A leucine in a loop, flanked by a threonine and an aspartate, marked the site that a nanobody was modelled to grip on a Crp/Fnr family transcriptional regulator from Cyanophyceae. All structures and outcomes here were computed, and statements about binding describe the predicted quality of the interface, untested by experiment.

Target sequence: MRYLEVFNQRLQQLHDTIHGLISERAIVRLIRLIQYYASHYGTEMTLDGEYLKVKLPYYQMARSVGITYEECVRLMKTLKSAIAYQRGGKIRIENWDELDEIANPP

Starting nanobody: QVQLVESGGGLVQPGGSLRLSCAASGFLLSNYFNSWVRQAPGEGFEWVSSINKRGRTSDGDSAKGRFTTSRDDAKNTLYLQMSNLQPEDTGVYYCATVRHDPDNKPLYSWGQGTQVTVSS

Backbone model:
């Protein structure tokens, strides 16, 4: 009984560690994807802010960076101070410098 | 208290130039998306130009090639350099900032405006 309990704790710790490493790399790939679409297709800026000209729904972003839909949603929420996601994949950019800093840590 | 104060408007002849200023207090302009907007007498509002937090600008059709938007972060001031002004440019010029609430609804802050009059 005690051995199974310790073993399960070690498995959970390993799972959390691997998930963290995958998420760190995935967040960079996600930022690079958004930067690519902004560079290649452009952004539109009006009174309402700066938006990507093309829509990027969660399922498309998740497929492009090789993560689950749920992980993509989680990562985009982590980035909400720099990127806002609106229904249908409408992406507003709040802070380009914050995205660069996250993708290129010292 | 957030406040935006426009200045630099006045009377100018066609073909002339003006530089408008928008001084902000209570917040940093560089933390927000900033815009110039104008309203001619009896008309709706027209977007003139915007500048993002990184300093990249975008111009509306009426501003392209004639107006330049810039921001001095040290003075916390937004500028609109206008050239080759025409009577159609007459109106009240406002600076504005936008932020969005958690439901992605835009929240604007506006100044009181500065009058620009272009006539011969």
């Amino acid at each position: 009984m005690r051995y199974l309990e310790v073993f399960n704790q070690r498995l959970q710790q390993l799972h959390d560690t691997i998930h963290g490493l995958i998420s760190e790399r995935a967040i960079v790939r996600l930022i690079r994807l958004i930067q690519y679409y902004a560079s290649h297709y452009g952004t539109e800026m009006t009174l309402d802010g700066e938006y990507l000209k093309v829509k990027l729904p969660y399922y498309q972003m998740a497929r492009s960076v090789g993560i689950t839909y749920e992980e993509c949603v989680r990562l985009m929420k982590t980035l909400k101070s720099a990127i806002a996601y609106q229904r249908g994949g409408k992406i507003r950019i709040e802070n380009w410098d914050e995205l660069d800093e996250i993708a290129n840590p010292p | 208290q957030v406040q935006l104060v426009e200045s630099g408007g006045g009377l100018v002849q066609p073909g002339g130039s003006l530089r408008l200023s928008c001084a902000a207090s209570g917040f940093l302009l560089s933390n927000y998306f900033n815009s110039w907007v104008r309203q001619a007498p009896g008309e709706g509002f027209e977007w003139v130009s915007s500048i993002n937090k990184r300093g990249r600008t975008s111009d509306g059709d009426s501003a392209k090639g004639r107006f330049t938007t810039s921001r001095d972060d040290a003075k916390n001031t937004l500028y609109l350099q206008m050239s080759n002004l025409q009577p159609e440019d007459t109106g009240v010029y406002y600076c504005a900032t936008v932020r969005h609430d958690p439901d992605n609804k835009p929240l604007y802050s506006w100044g009181q405006g500065t009058q620009v009059t272009v006539s011969s």

Residues were numbered sequentially along each chain, not by an antibody scheme. The leucine, target Leu47, lay against binder Val37, Trp47 and Tyr108. The binder's CDR1 met target Met45, Thr46 and Gly49, its CDR2 reached the acidic target residues Glu50, Asp97 and Asp100, and its CDR3 faced target Asp48, Gln86 and Arg92. Each trial modified the baseline, the best design up to that point.

Trial 1 introduced His100Tyr/Pro102Glu/Asn104Asp into CDR3, and the predicted effect was strongly negative. Binder His100 had hydrogen-bonded to the backbone of target Asp48 and, like binder Asn104, to target Arg92, whereas Pro102 had no consistent partner. The variant could not be placed reliably, so its contacts offered no explanation.

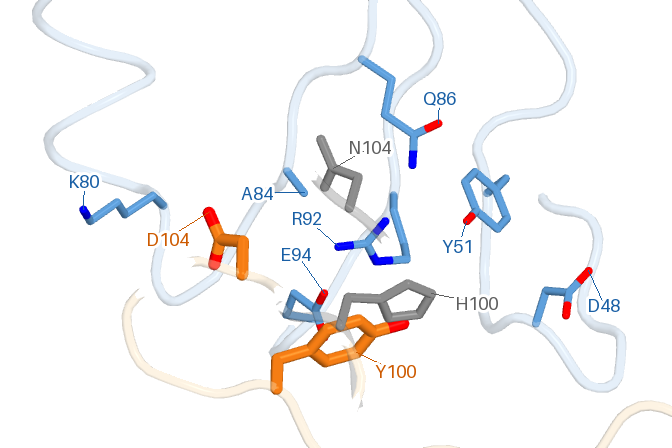
His100Tyr and Asn104Asp overlaid on the baseline pose near target Asp48, Gln86 and Arg92, with old side chains in gray, new ones in orange and target residues in blue. Only one of the repeated predictions is pictured each time, with dashes for its possible hydrogen bonds; the text counts only contacts that most of the models share.

In trial 2, Ser50Asn/His100Lys/Asn104Ser was predicted to impair binding severely. It replaced the same two partners of target Arg92, along with the CDR2 serine that bonded to the backbone of target Thr46. No dependable pose emerged. A lysine beside an arginine might have been repelled, but that change was not isolated.

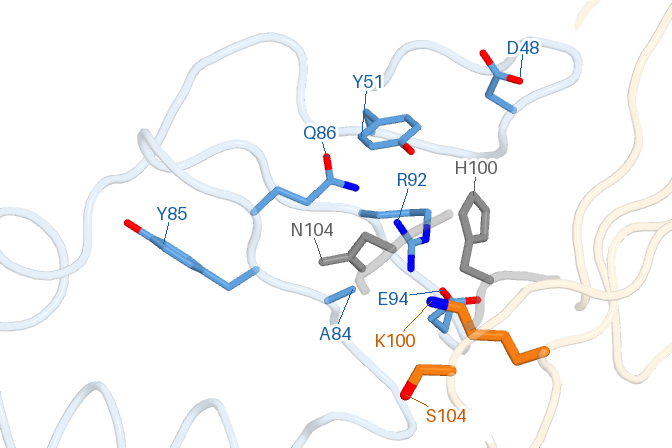
His100Lys and Asn104Ser overlaid on the baseline pose beside target Asp48, Gln86 and Arg92.

Ser58Gly/Asp103Tyr/Tyr108Phe, in trial 3, was predicted to stabilize the complex greatly and became the baseline. In CDR2, Gly58 gave up the serine's hydrogen bond to the backbone of target Met45. In CDR3, position 103 had no regular contact before or after, while Phe108 stayed against target Leu47 and packed against target Asp48, to which the tyrosine had hydrogen-bonded. Binder Phe33 and Val98 also gained contact with that aspartate, and binder Ser35 bonded to the backbone of target Leu47. Trimming side chains may have let the target loop settle more snugly, although no single substitution could be credited.

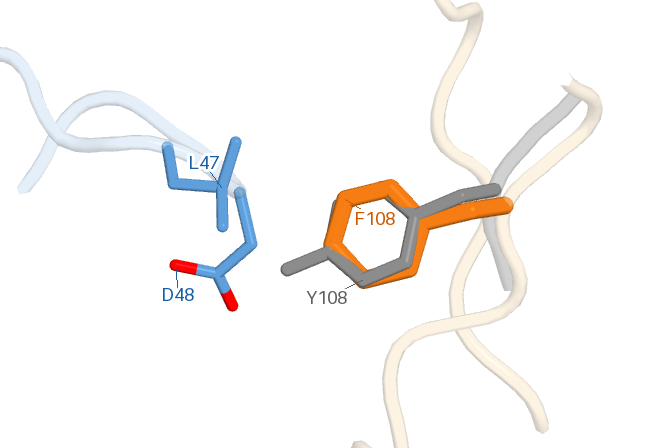
Tyr108Phe beside target Leu47 and Asp48.

Trial 4 tested Phe33Val/Pro102Glu/Asn104Asp, which underperformed the new baseline in silico by a wide margin. The Phe33 ring in CDR1 had spanned target Met45, Asp48, Gly49 and Glu50, but valine reached only Gly49. Binder Asp104 formed a salt bridge with target Arg92, yet lacked the asparagine's bond to the backbone of target Tyr85 and sat near the like charge of target Glu94. Binder Glu102 found no lasting partner. Both lost packing and repulsion could have contributed.

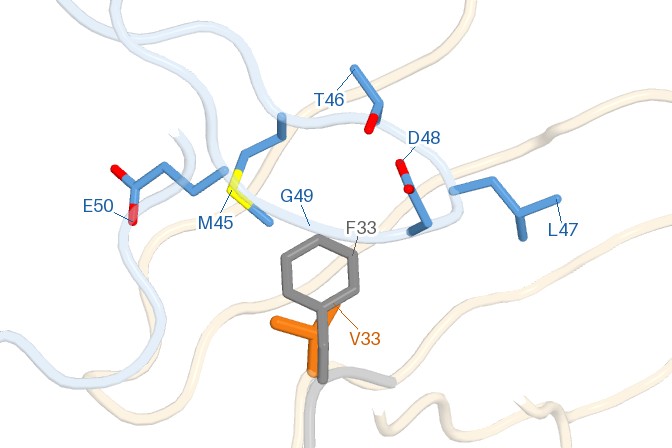
Phe33Val with the target segment from Met45 to Glu50.

Trial 5, Ser50Leu/Gly58Met/His100Arg, was expected to give a much weaker binder. Binder Ser50 had bonded to the backbone of target Thr46, Gly58 had grazed target Met45, and His100 had lain against target Asp48 and Arg92. The variant's position was uncertain, leaving crowding in CDR2 and repulsion between arginines as conjectures.

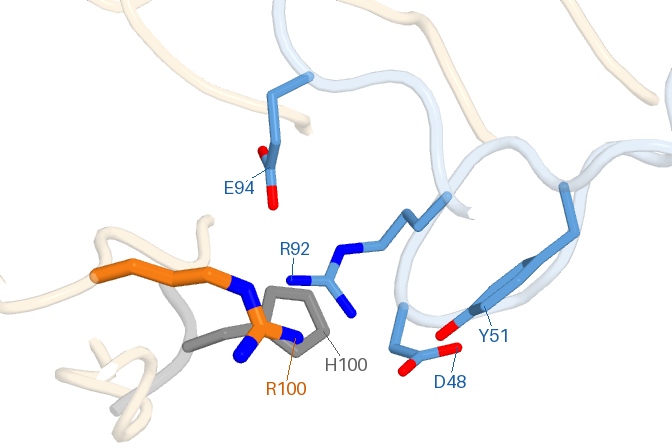
His100Arg superimposed on the baseline pose among target Asp48, Tyr51, Arg92 and Glu94.

For Lys53Arg/Arg54Leu/Pro106Asn in trial 6, the predicted effect was sharply negative. In CDR2, Lys53 had bonded to the backbone of target Glu94, and Arg54 had rested on target Trp96 while forming salt bridges with target Asp97 and Asp100. Pro106 in CDR3 had touched target Asp48. Leucine could not supply those salt bridges, but without a credible pose the cause remained open.

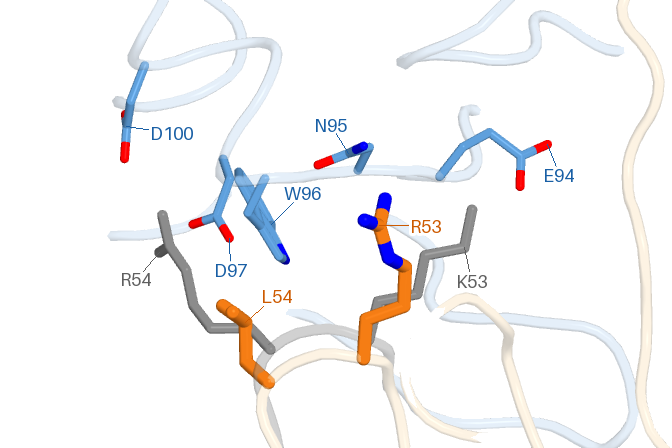
Arg54Leu and Lys53Arg near target Glu94, Trp96, Asp97 and Asp100.

Trial 7 combined Gly58Trp/Val98Asn/His100Tyr and was predicted to destabilize the complex substantially. Binder Val98 and His100 had both packed against target Asp48, the histidine also hydrogen-bonding to it. The variant altered both and put a bulky ring where glycine had skirted target Met45. It had no well-defined placement from which to separate these effects.

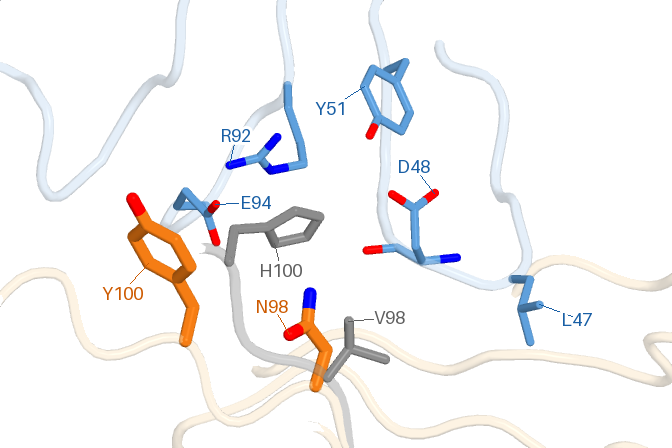
His100Tyr and Val98Asn overlaid on the baseline pose near target Leu47, Asp48 and Arg92.

Phe33Val alone, in trial 8, was predicted to impair binding. Valine again kept only target Gly49 from the ring's contacts, and binder Pro106 lost its packing against target Asp48. New hydrogen bonds from binder Ser50 and Arg56 to the target backbone apparently did not compensate. The penalty was smaller than in trial 4, suggesting that the CDR3 substitutions there had added a cost.

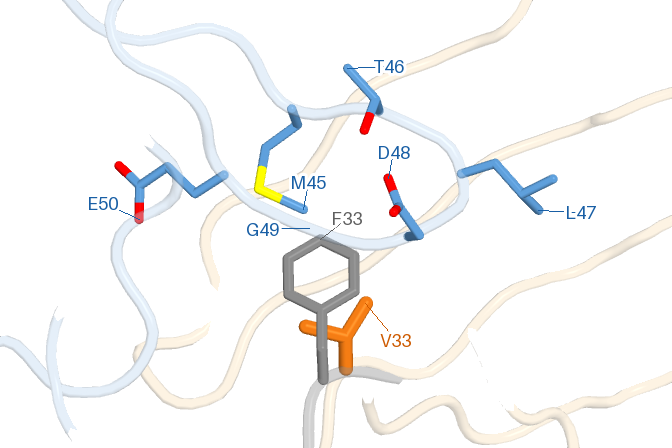
Phe33Val facing target Met45, Asp48, Gly49 and Glu50.

In trial 9, Phe33Val/Arg54Glu/His100Phe underperformed in silico. Binder Val33 showed the same reduced reach. Glu54 traded the arginine's salt bridges for bonds to the backbone of target Trp96 and Asp97, close to the latter's negative charge, and binder Phe100 packed against target Asp48 and Arg92 without hydrogen bonding. The decline was of the same order as for Phe33Val alone, so the cost of the other two substitutions was unclear.

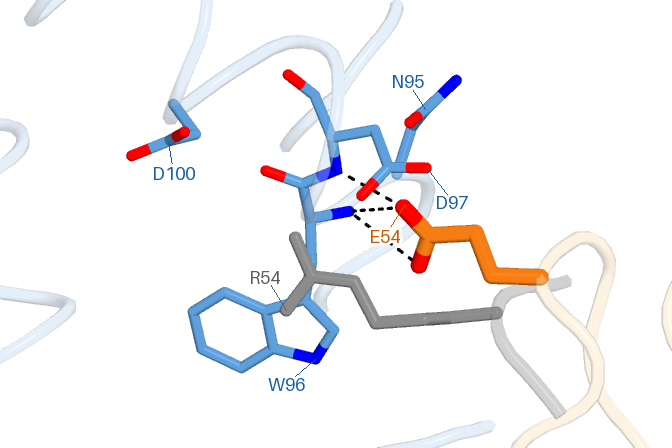
Arg54Glu beside target Asn95, Trp96, Asp97 and Asp100.

Trial 10 made the CDR1 substitution Ser35Leu, with a large negative predicted effect. Serine had hydrogen-bonded to the backbone of target Leu47, and the variant could not be positioned with confidence. A leucine side chain could not make that bond and may have been too bulky so near the target loop.

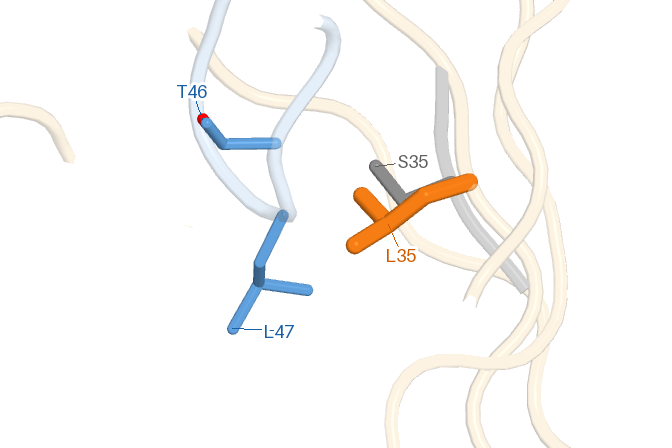
Ser35Leu superimposed on the baseline pose next to target Thr46 and Leu47.

With Asn52Asp in CDR2, the design in trial 11 was expected to be a far weaker binder. The asparagine had hydrogen-bonded to target Glu50. Although no reliable pose was obtained, the chemistry suggested a reason: aspartate kept nearly the same shape but replaced a hydrogen-bond donor with a negative charge facing another carboxylate.

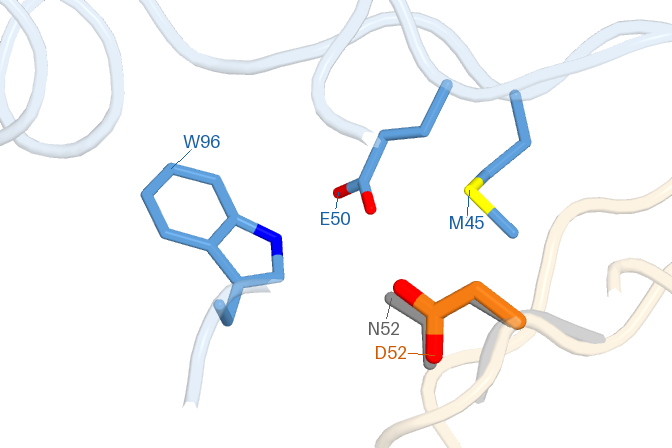
Asn52Asp overlaid on the baseline pose with target Met45, Glu50 and Trp96.

Pro102Glu alone, in trial 12, was predicted to improve binding and was carried forward into the baseline. The CDR3 proline had made no persistent contact, and glutamate only brushed target Lys80. Charge attraction or a freer loop backbone might have helped, but so marginal a contact did not explain the gain. Any such benefit had evidently been outweighed in trials 1 and 4.

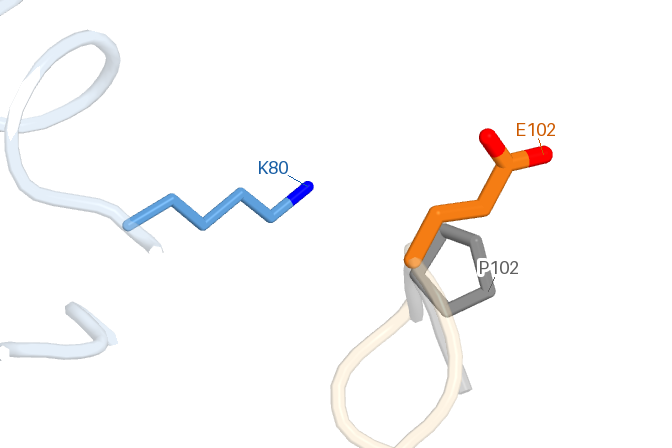
Pro102Glu near target Lys80.

Trial 13 introduced Glu102Ser, whose predicted effect was neutral, and the baseline kept glutamate. The faint contact with target Lys80 disappeared at no evident cost. Because an uncharged residue served about equally well, the preceding gain probably owed more to removing proline and its backbone constraint than to adding a charge.

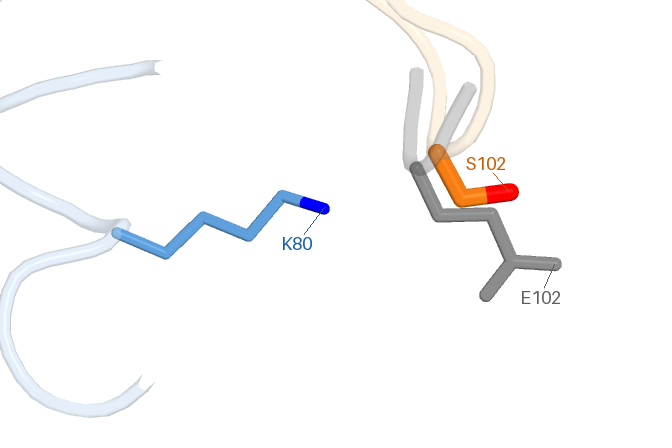
Glu102Ser shown with target Lys80.

In trial 14, Phe33Leu was predicted to destabilize the complex. Leucine retained target Gly49 but lost Met45, Asp48 and Glu50, and binder His100 lost a hydrogen bond to target Asp48. Binder Ser50 and Asn52 picked up packing against target Met45. Even so, a hydrophobic side chain seemed insufficient without the breadth of the aromatic ring.

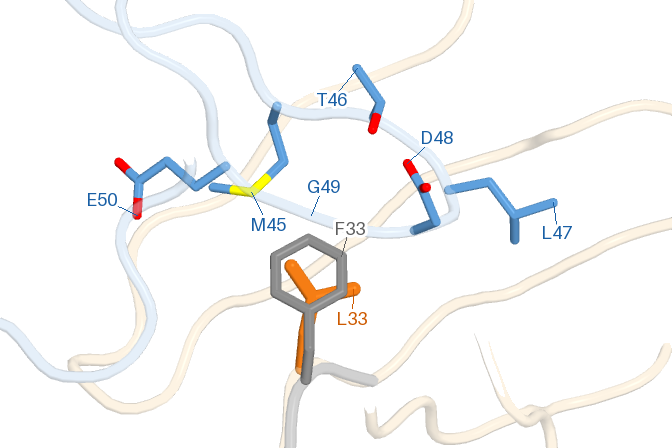
Phe33Leu alongside target residues Met45 through Glu50.

Trial 15 repeated Ser35Leu on the baseline containing Glu102, and the variant underperformed in silico, though less severely than in trial 10. This time leucine was placed against target Leu47, in exchange for the serine's backbone hydrogen bond, while binder Phe108 lost contact with target Asp48. Both results suggested that a small polar residue suited this position better than added hydrophobic bulk.

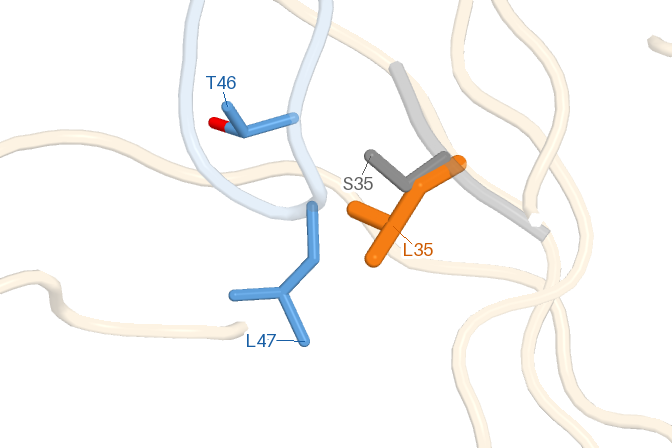
Ser35Leu beside target Thr46 and Leu47.

Ser50Asp/Ile51Arg/Gly58Ile, in trial 16, was predicted to impair binding greatly. Binder Ser50 had bonded to the backbone of target Thr46, while Ile51 and Gly58 had made only glancing contact with target Met45. The variant had no trustworthy pose. Adding charge and bulk to this part of CDR2 may have obstructed the target's approach, but the substitutions were not separated.

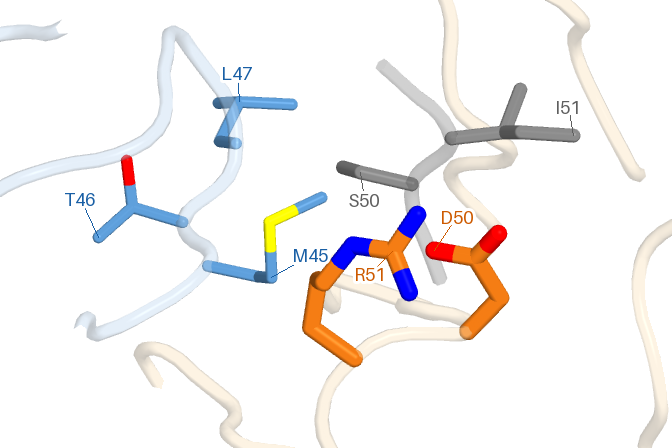
Ser50Asp and Ile51Arg overlaid on the baseline pose near target Met45, Thr46 and Leu47.

Trial 17 tested Phe33Asn/Asn52Asp/Pro106Lys, and the predicted effect was strongly negative. It removed the ring covering the target loop, a hydrogen-bond donor to target Glu50 and a proline resting against target Asp48. The complex could not be modelled with confidence. Asn52Asp had been very unfavorable alone and might have sufficed here.

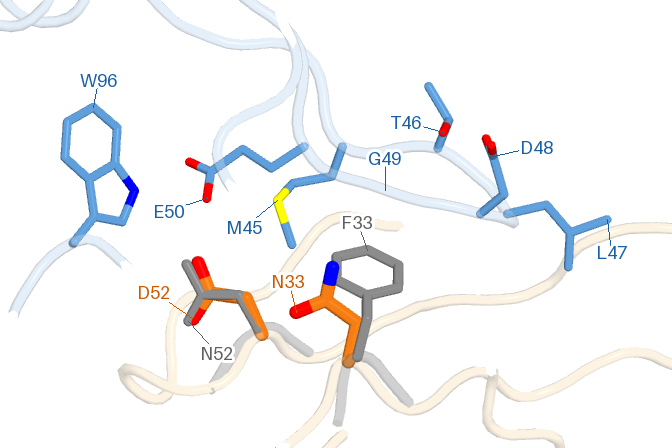
Phe33Asn and Asn52Asp superimposed on the baseline pose with target Met45 through Glu50 and Trp96.

Phe33Asn by itself, in trial 18, was expected to yield a much weaker binder. Asparagine merely grazed target Gly49 and Glu50, and binder His100 lost its hydrogen bond to target Arg92. Binder Asn52 and Arg56 gained contacts with target Met45 and Thr43, respectively, to little apparent avail. The penalty exceeded those of valine and leucine, consistent with a need for both size and nonpolar surface.

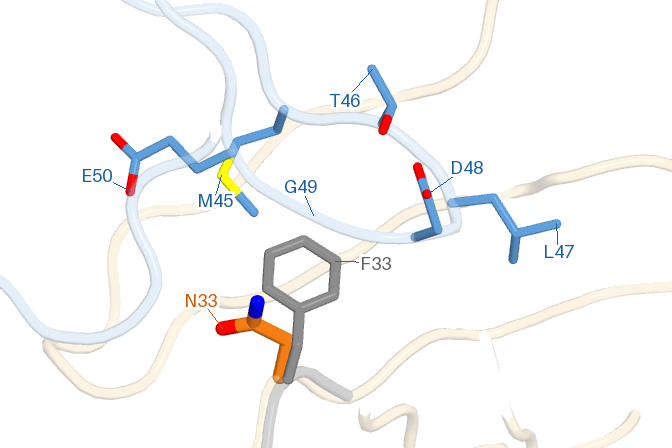
Phe33Asn facing the target segment from Met45 to Glu50.

In trial 19, Phe33Val/Asn104Asp/Phe108Tyr was predicted to destabilize the complex severely. Binder Val33 reached only target Met45 and Gly49, and Asp104 again paired with target Arg92 close to the like charge of target Glu94. Binder Tyr108 kept target Leu47 but not Asp48. Binder Ser35, His100 and Pro106 also lost interactions with target Leu47, Arg92 and Asp48, respectively, although His100 gained a bond to target Glu94. Together the changes appeared to loosen the hold on the loop.

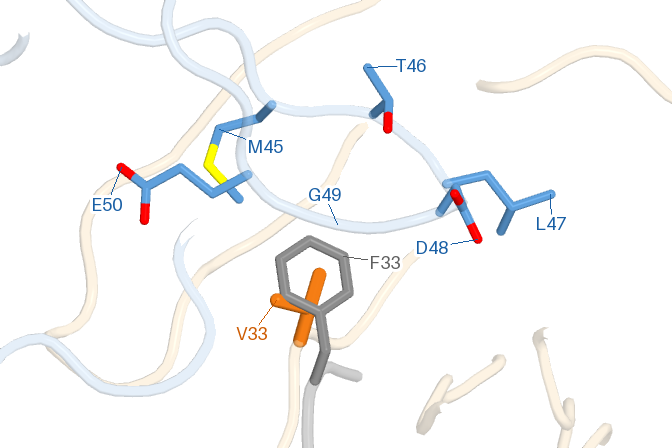
Phe33Val near target Met45, Asp48, Gly49 and Glu50.

The best design overall came from trial 12 and carried Ser58Gly/Pro102Glu/Asp103Tyr/Tyr108Phe. It far outperformed the starting nanobody in silico, and its interface was predicted with confidence.

Final sequence: QVQLVESGGGLVQPGGSLRLSCAASGFLLSNYFNSWVRQAPGEGFEWVSSINKRGRTGDGDSAKGRFTTSRDDAKNTLYLQMSNLQPEDTGVYYCATVRHDEYNKPLFSWGQGTQVTVSS

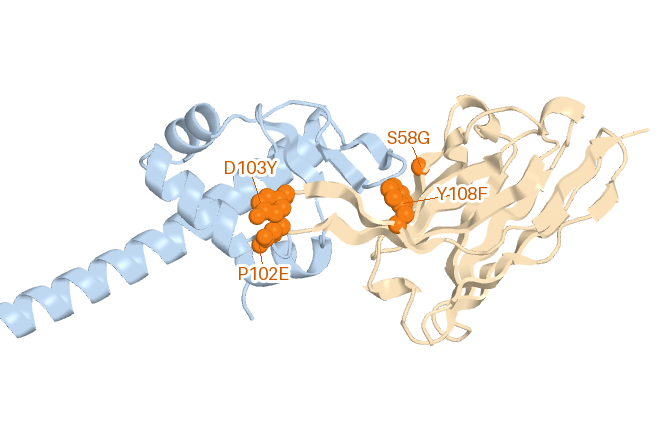
The whole final complex, with the target in pale blue, the binder in pale orange and side chains that differ from the start as orange spheres.

The predictions favored a binder that closely enclosed the target segment from Met45 to Glu50. Single substitutions gave the clearest support for a broad aromatic ring at binder position 33, a small hydrogen-bonding serine at 35 and a neutral donor at 52, opposite target Glu50. At binder position 102, glutamate or serine was preferred to proline. Binder Trp47, Val98, Pro106 and Phe108 supplied nonpolar packing around target Leu47 and Asp48, with Phe108, Gly58 and Tyr103 favored only as a set.

The favored polar contacts, supported less directly, came from binder Ser50 against the target backbone, His100 and Asn104 around target Arg92, and Arg54 and Arg56 facing target carboxylates. The predictions argued against shrinking binder position 33 or making it polar, placing leucine at 35 and introducing an acid at 52. More tentatively, since these changes came only in combination, they also disfavored an acid at 104, larger residues at 50 and 58, and replacement of His100.